Side-chain replacements in a minibinder against a bacterial polymerase beta nucleotidyltransferase domain

A surface that mixes nonpolar and charged side chains poses a double problem: a binder must cover the oily groups while leaving the charges with partners or access to water. The largely helical site considered here, on a bacterial polymerase beta nucleotidyltransferase domain-containing protein, is such a surface. All structures and outcomes are computed predictions, and no binding has been measured.

Target sequence: MTPMTALESTPAAAQRTAAFFEREKRPAVASVYLFGSRAEGREHRESDLDLGLLLDRSVLPTRRERFDTAVRLSAELQAENATNPVDLVVLNDAPPLFARRIVTEGRRVYCRDLEIDHAFVRDVQLRAADLQPFLERMQALKLEALAPR

Starting binder sequence: DDEEEEDEKNSKLIQELKEIAEDLHKHFAEDGEDEFEKLLEEILKIISKDEESNSKKVLEKLIEALDKILESLFSPDFFQ

Predicted complex (target, then binder):
């Protein structure tokens, strides 16, 4: 007897997520990314389903509206994903370095509007480039602080 | 490695961290990133204690603050 694993493969999670968003076209949702342990191939039975949600600011212009939408979508996704918790990150409002990591290292599993998606990816990379010197400086400060001189 | 040289090194590190925190705060405050604002305020509190007792204790707090910033920049930003 071989125990059936409850672990959902990354391709299956991506397909299920895409199917969820394809079933009902939501004008507010431009694209969706899978990230975290599932996108990195390190998933295990307790792994969260980590999703980055890019919303159309012309439909949801305020941070509050985007937050409320993400809460509702998280609940809907959780109802369909009985095995693991679902975590949604609103990419529009996430820290730029985190958002850049999601869109460059994650897997885009759904895209309704390529123009909005490409504009965000370019903008977040420009913002991350503005922050890159600060990241390098912080890393250098940590090394200096740890090293005996 | 005398005490005066180490104090000068730590003062420079603290000033550079202050400049980084202020620039990051201004950069993110325009975008409404409350999580980063809280972390930056914590760092500024560490820096505002200009009369801390010795450089080693200040250095340890700086390392802890840098670790929190790095962790926050790469951690998921969940709903509140």
């Amino acid at each position: 007897m071989t125990p059936m694993t409850a672990l959902e493969s990354t391709p299956a999670a991506a397909q299920r997520t895409a199917a969820f968003f394809e079933r009902e076209k939501r004008p507010a949702v431009a694209s969706v990314y899978l990230f975290g342990s599932r996108a990195e191939g390190r998933e295990h039975r307790e792994s969260d389903l980590d999703l980055g949600l890019l919303l159309d600011r012309s439909v949801l212009p305020t941070r509050r509206e985007r937050f409320d939408t993400a809460v509702r979508l998280s609940a809907e996704l959780q109802a369909e994903n009985a095995t693991n918790p679902v975590d949604l990150v609103v990419l529009n409002d996430a820290p730029p370095l985190f958002a850049r990591r999601i869109v460059t290292e994650g897997r885009r599993v759904y895209c309704r509007d390529l123009e909005i998606d490409h504009a965000f990816v370019r903008d977040v990379q420009l913002r991350a480039a503005d922050l890159q010197p600060f990241l390098e400086r912080m890393q250098a400060l940590k090394l200096e602080a740890l090293a005996p001189r | 490695d005398d005490e005066e040289e180490e104090d000068e090194k730590n003062s420079k590190l603290i000033q550079e961290l202050k400049e980084i925190a202020e620039d990051l705060h201004k950069h993110f405050a325009e975008d409404g990133e409350d999580e980063f604002e809280k972390l930056l305020e914590e760092i500024l509190k560490i820096i505002s204690k200009d009369e801390e007792s010795n450089s080693k204790k200040v250095l340890e707090k700086l390392i802890e603050a840098l670790d929190k910033i790095l962790e926050s920049l790469f951690s998921p930003d969940f709903f509140q």

The 80-residue starting binder has no reliably predicted placement on the target. Each mutant is made from, and compared with, the best design so far. Residues belong to the binder unless identified as the target's.

The first mutant combines K9E in helix 1 with S75V in a loop, neither original residue having a definable contact. It is probably an equally good binder, and the starting design is retained. Reversing one charge and removing a hydroxyl leave the placement uncertain.

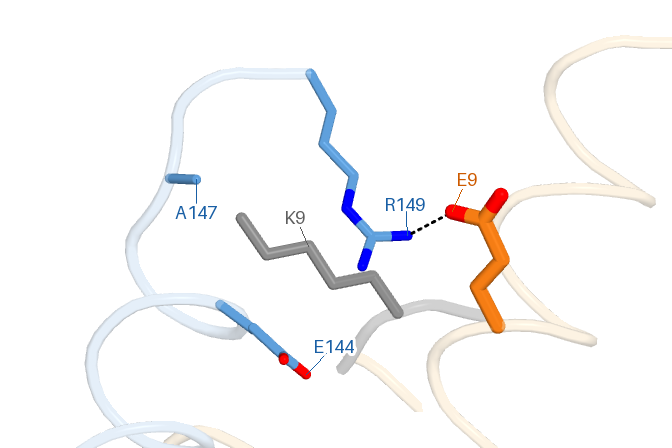
K9E near target E144, A147 and R149, with the old side chain gray, the new one orange and target residues blue. Each close-up shows one of several predicted models, with close polar atoms joined by dashes; some don't hold up in repeat predictions, and the text doesn't count them.

G32A and E33Q alter neighboring loop residues, again without assignable contacts. The pair seems neutral for predicted binding and is not kept. Restricting the backbone and removing a negative charge still yield no dependable complex.

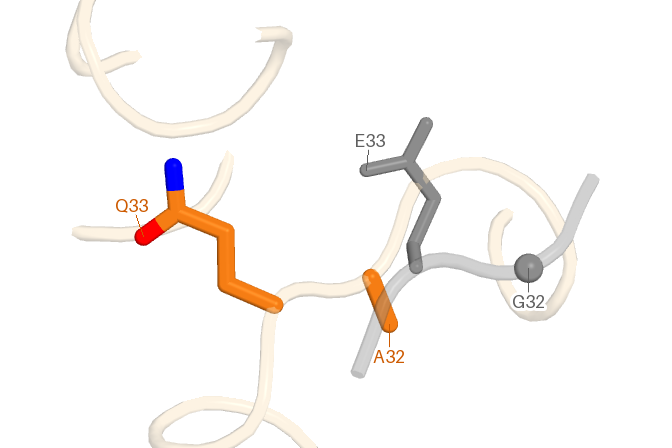
G32A and E33Q, with the old binder laid onto the new pose and no target residue close enough to draw.

K12R and H27Y replace two helix 1 residues whose partners are likewise undefined. With these in place, predicted binding is much stronger, and this mutant becomes the best design so far. R12 forms a salt bridge with target E144, while Y27 lies against target D130 and L131. Arginine offers a broad charged group and tyrosine a larger ring than histidine, so they may anchor the helix at well-separated points. Their individual shares are unknown.

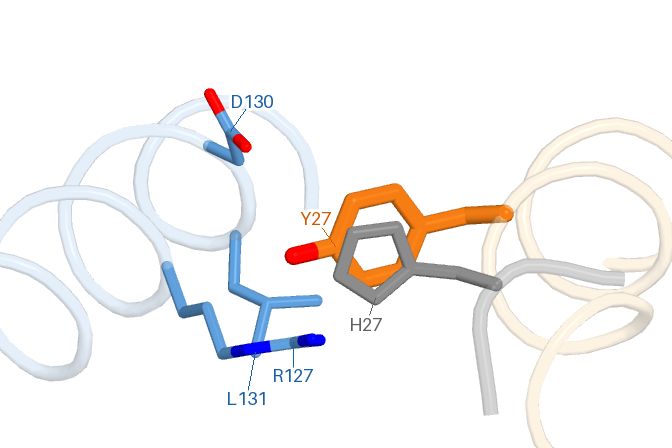
H27Y with target R127, D130 and L131.

The next mutant carries L13Y and E19A in helix 1, and D67S and S72T in helix 3. Beforehand, L13 rests against target L141, E144 and A145, and D67 pairs with target K142, while E19 and S72 graze target R137 and P95, respectively. The predicted effect is a large reduction in binding, and the set is discarded. Y13, A19 and T72 keep their predecessors' partners, and S67 only brushes target M138 and K142. However, K9 loses its packing and hydrogen bond with target E144, and the R12 salt bridge disappears. The bulky tyrosine may disturb these neighbors, although it is not tested alone.

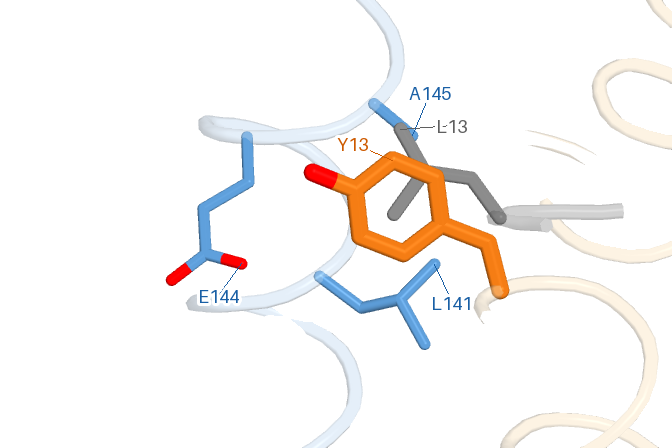
L13Y with target L141, E144 and A145.

D67S is then made by itself, replacing the aspartate that pairs with target K142. Predicted affinity increases, and the replacement is carried forward. Serine makes only glancing contact with target M138 and K142, so the contacts do not explain the gain. D67S is therefore an unlikely cause of the preceding loss.

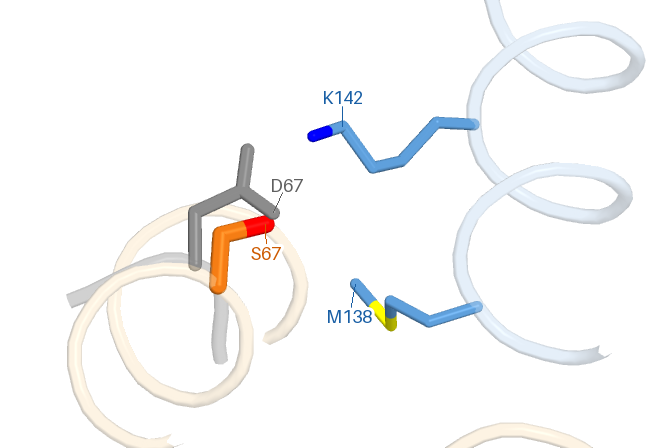
D67S with target M138 and K142.

R12K and E33D alter the salt-bridge partners of target E144 and R127, and are combined with L59F and L73V in helix 3. L59 just reaches target A145. L73 nestles against target P96, L97 and L131 and makes backbone hydrogen bonds with target L97 and F98. Predicted affinity for this mutant is far lower, and it is dropped. D33 keeps its salt bridge and F59 meets target L141, but K12 hardly reaches target E144, and V73 has only faint contacts, without the backbone bonds. Weakening at 12 and 73 is a plausible cause, though neither is isolated.

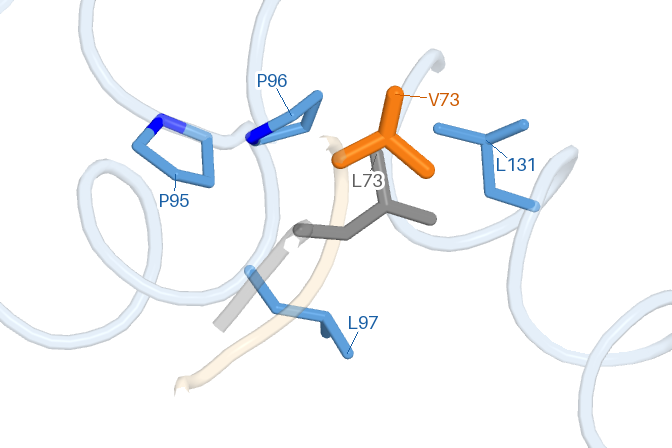
L73V with target P95, P96, L97 and L131.

E16Q changes a helix 1 residue lying against target L141, and F74V a helix 3 residue covering target L97 and L135. This mutant is probably a weaker binder than the best design so far and is not kept. Q16 preserves its contact, whereas V74 retains target L97 but loses L135. Valine may be too short to span both leucines, although the charge lost at 16 could also matter.

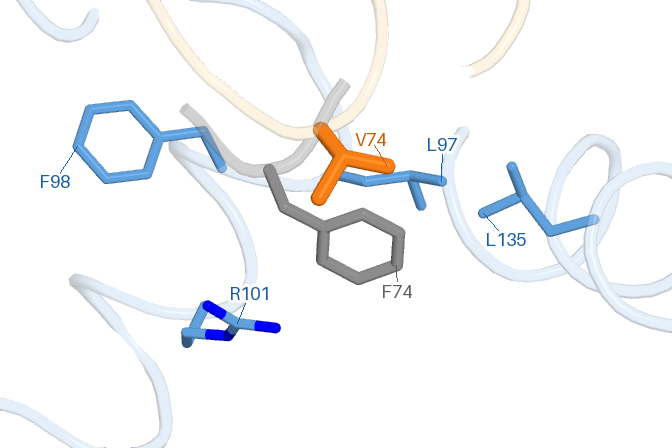
F74V with target L97, F98, R101 and L135.

L13Y is next paired with S75I. In the best design so far, L13 sits against target E144 and A145, and S75 skims target P95 and F98. The pair seems to hurt predicted binding severely and is rejected. Y13 keeps the same partners and I75 only grazes target P95, but K9 and R12 again lose their hold on target E144. The recurrence with different accompanying replacements strengthens the inference that tyrosine crowds this region.

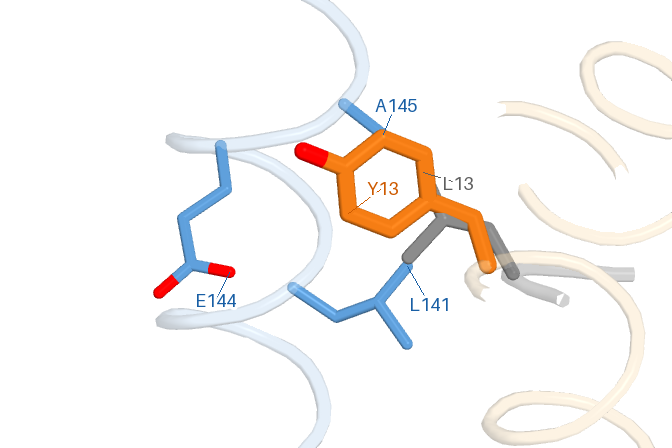
L13Y beside target L141, E144 and A145.

L73W enlarges the leucine seated against target P96, L97 and L131, and P76Y replaces a loop proline resting on target F98. With both in place, modelled binding is much weaker, and neither is retained. The binder shifts position: W73 keeps only target L131 and loses the backbone hydrogen bonds, while Y76 finds no stable partner. The large rings may not fit here, and removing proline may also loosen the loop.

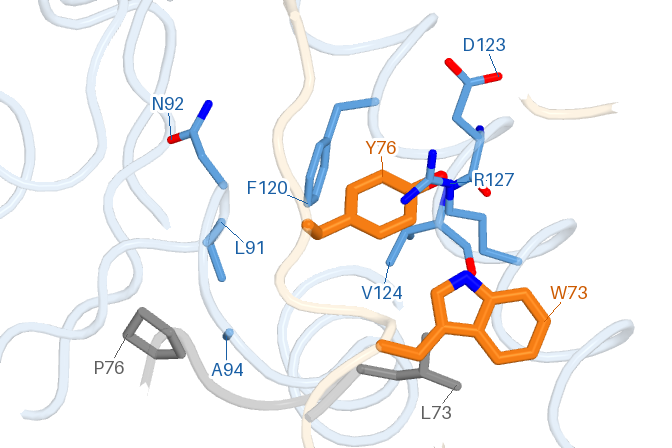
L73W and P76Y, with the old binder laid onto the new pose, near target L91, N92, F120 and R127.

K9I removes a lysine that lies along target E144 and hydrogen-bonds to the backbone of target E144 and A147. It comes with E35P, at a helix 2 position lacking persistent target contact. The prediction is reduced binding, and both are set aside. I9 meets target R149 instead, and P35 remains unengaged. Isoleucine cannot donate side-chain hydrogen bonds, which may explain the loss, but proline could also disturb helix 2.

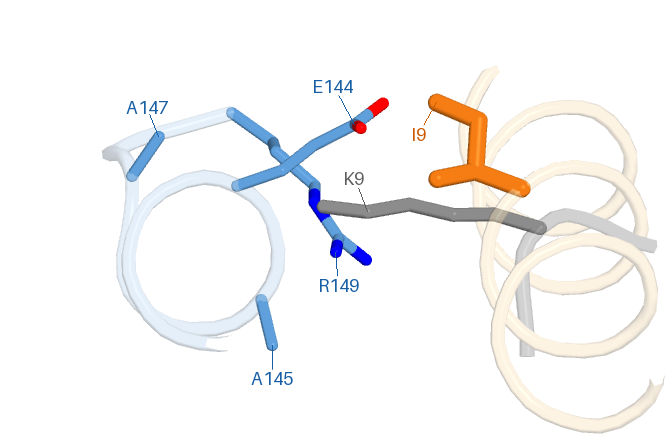
K9I with target E144, A145, A147 and R149.

L13I alone exchanges the leucine against target E144 and A145 for its isomer. Predicted affinity decreases sharply, so leucine stays. I13 touches both residues and target L141 as well, yet K9 no longer lies along target E144, and D23 loses a salt bridge with target R137. Branching next to the backbone may change how the helix seats, and it also suits helices less well. As with tyrosine, the position appears sensitive to shape, with hydrophobicity alone being insufficient.

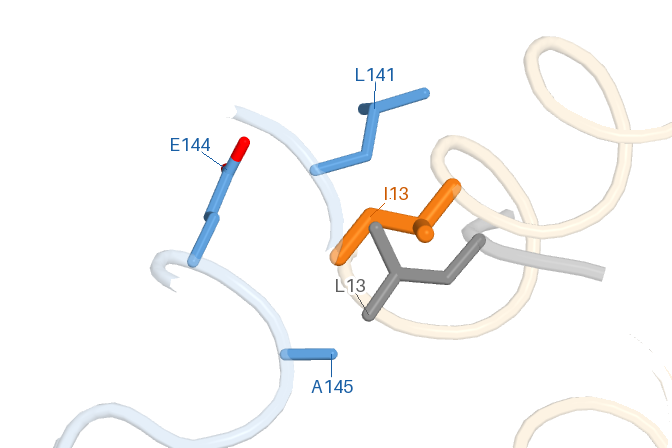
L13I with target L141, E144 and A145.

I20V shortens a helix 1 side chain that leans on target R137. Affinity is predicted to be lower, and isoleucine is retained. V20 has the same partner, but with one less carbon it probably covers the nonpolar stem of the arginine less fully.

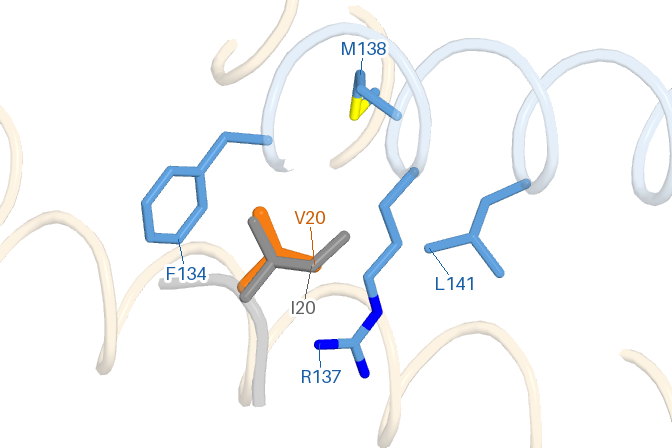
I20V with target F134, R137, M138 and L141.

F28M replaces a helix 1 ring resting on target L131, while S75Y replaces the serine that skims target P95 and F98. This mutant is probably a far weaker binder and is discarded. Neither new residue holds a stable target contact, and E16, L73 and F79 lose packing against target L141, P96 and P95, respectively. A new salt bridge from D2 to target R149 apparently does not compensate. The scattered losses suggest altered seating, which either replacement could cause.

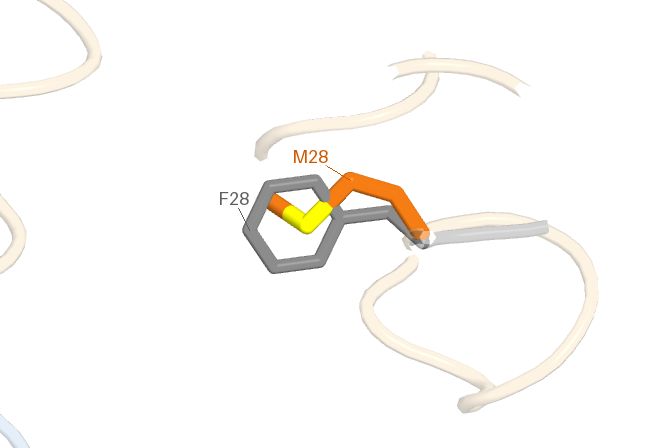
F28M, with the old binder laid onto the new pose and no target residue close enough to draw.

E33K reverses the loop charge paired with target R127, and F36Y adds a hydroxyl to a helix 2 ring lying on target P95 and P96. Together they seem neutral for predicted binding and are not adopted. K33 now sits near a like charge, Y36 only grazes target P95, and F28 loses target L131. This tolerance suggests that these contacts contribute little individually, perhaps because water screens the charges.

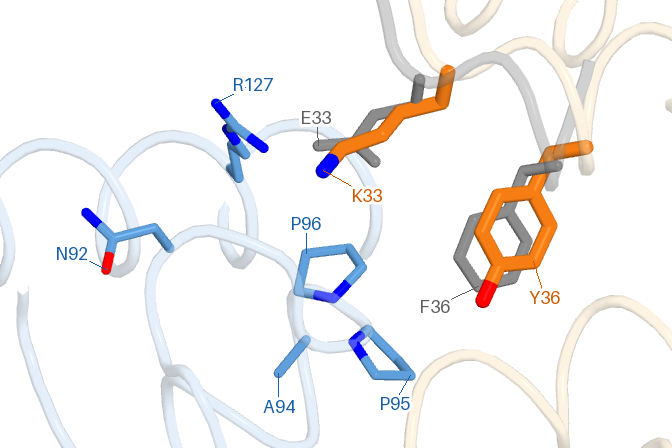
E33K and F36Y with target N92, A94, P95, P96 and R127.

F36L removes the ring that lies on target P95 and P96. Modelled binding is about the same, and phenylalanine remains. L36 has no lasting target contact, which supports the inference that this packing is dispensable.

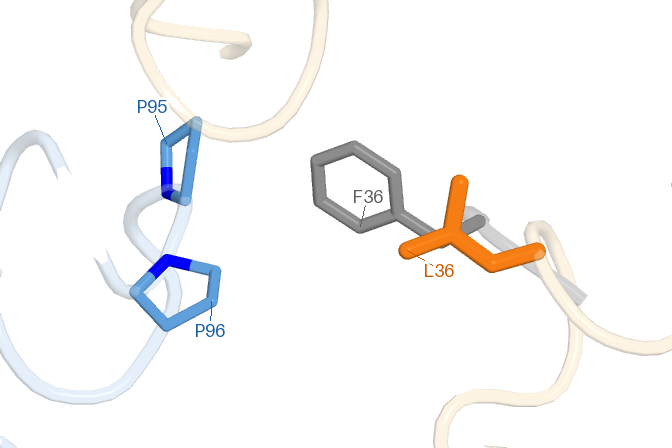
F36L with target P95 and P96.

E37A in helix 2 is combined with S67D, I69F and S72A in helix 3. E37 and I69 have no consistent target partners, S67 brushes target M138 and K142, and S72 grazes target P95. The prediction is enhanced binding, and all four are kept. D67 again lies against target K142 and forms its salt bridge, A72 still grazes target P95, and A37 and F69 stay out of steady contact. Because removing D67 alone was favorable earlier, the bridge cannot simply take the credit. The alanines may stabilize their helices, and F69 may alter the binder's own packing.

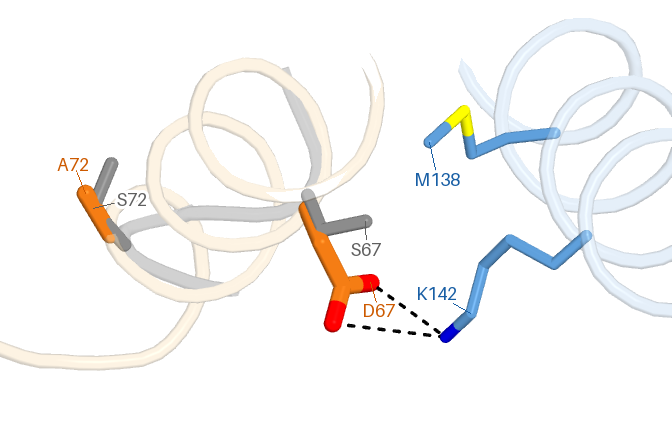
S67D and S72A with target M138 and K142.

This mutant is the best overall, with a confidently modelled interface and predicted binding far stronger than at the start. Its net replacements are K12R, H27Y, E37A, I69F and S72A.

Final binder sequence: DDEEEEDEKNSRLIQELKEIAEDLHKYFAEDGEDEFAKLLEEILKIISKDEESNSKKVLEKLIEALDKFLEALFSPDFFQ

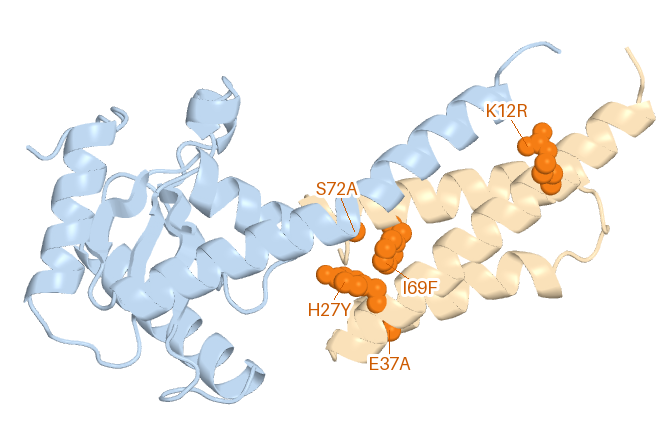
The whole final complex, with the target pale blue, the binder pale orange and side chains that differ from the start as orange spheres.

The predictions favor a binder that lays helices 1 and 3 along the target's nonpolar surface, with polar contacts at the margins. Around target E144, they favor lysine at 9 to reach the backbone, arginine at 12 for the salt bridge and, most clearly, leucine at 13. Further along, they favor isoleucine over valine at 20, against target R137, and tyrosine at 27, against target D130 and L131. L17, L24, I63, L66 and L70 cover the patch formed by target F134, L135, M138 and L141, although they were not varied. Evidence from combined replacements supports leucine at 73, with its backbone bonded to target L97 and F98, and phenylalanine at 74, spanning target L97 and L135. It likewise argues for keeping F28 and P76.

Positions 33 and 36 appear tolerant, and the preference at 67 may depend on the rest of the sequence. The predictions disfavor isoleucine or tyrosine at 13, shortened side chains at 20, 73 or 74, and bulky rings at 73, 75 or 76, with only L13I and I20V isolated among these. Close fit appears to matter more on this target than added hydrophobic bulk.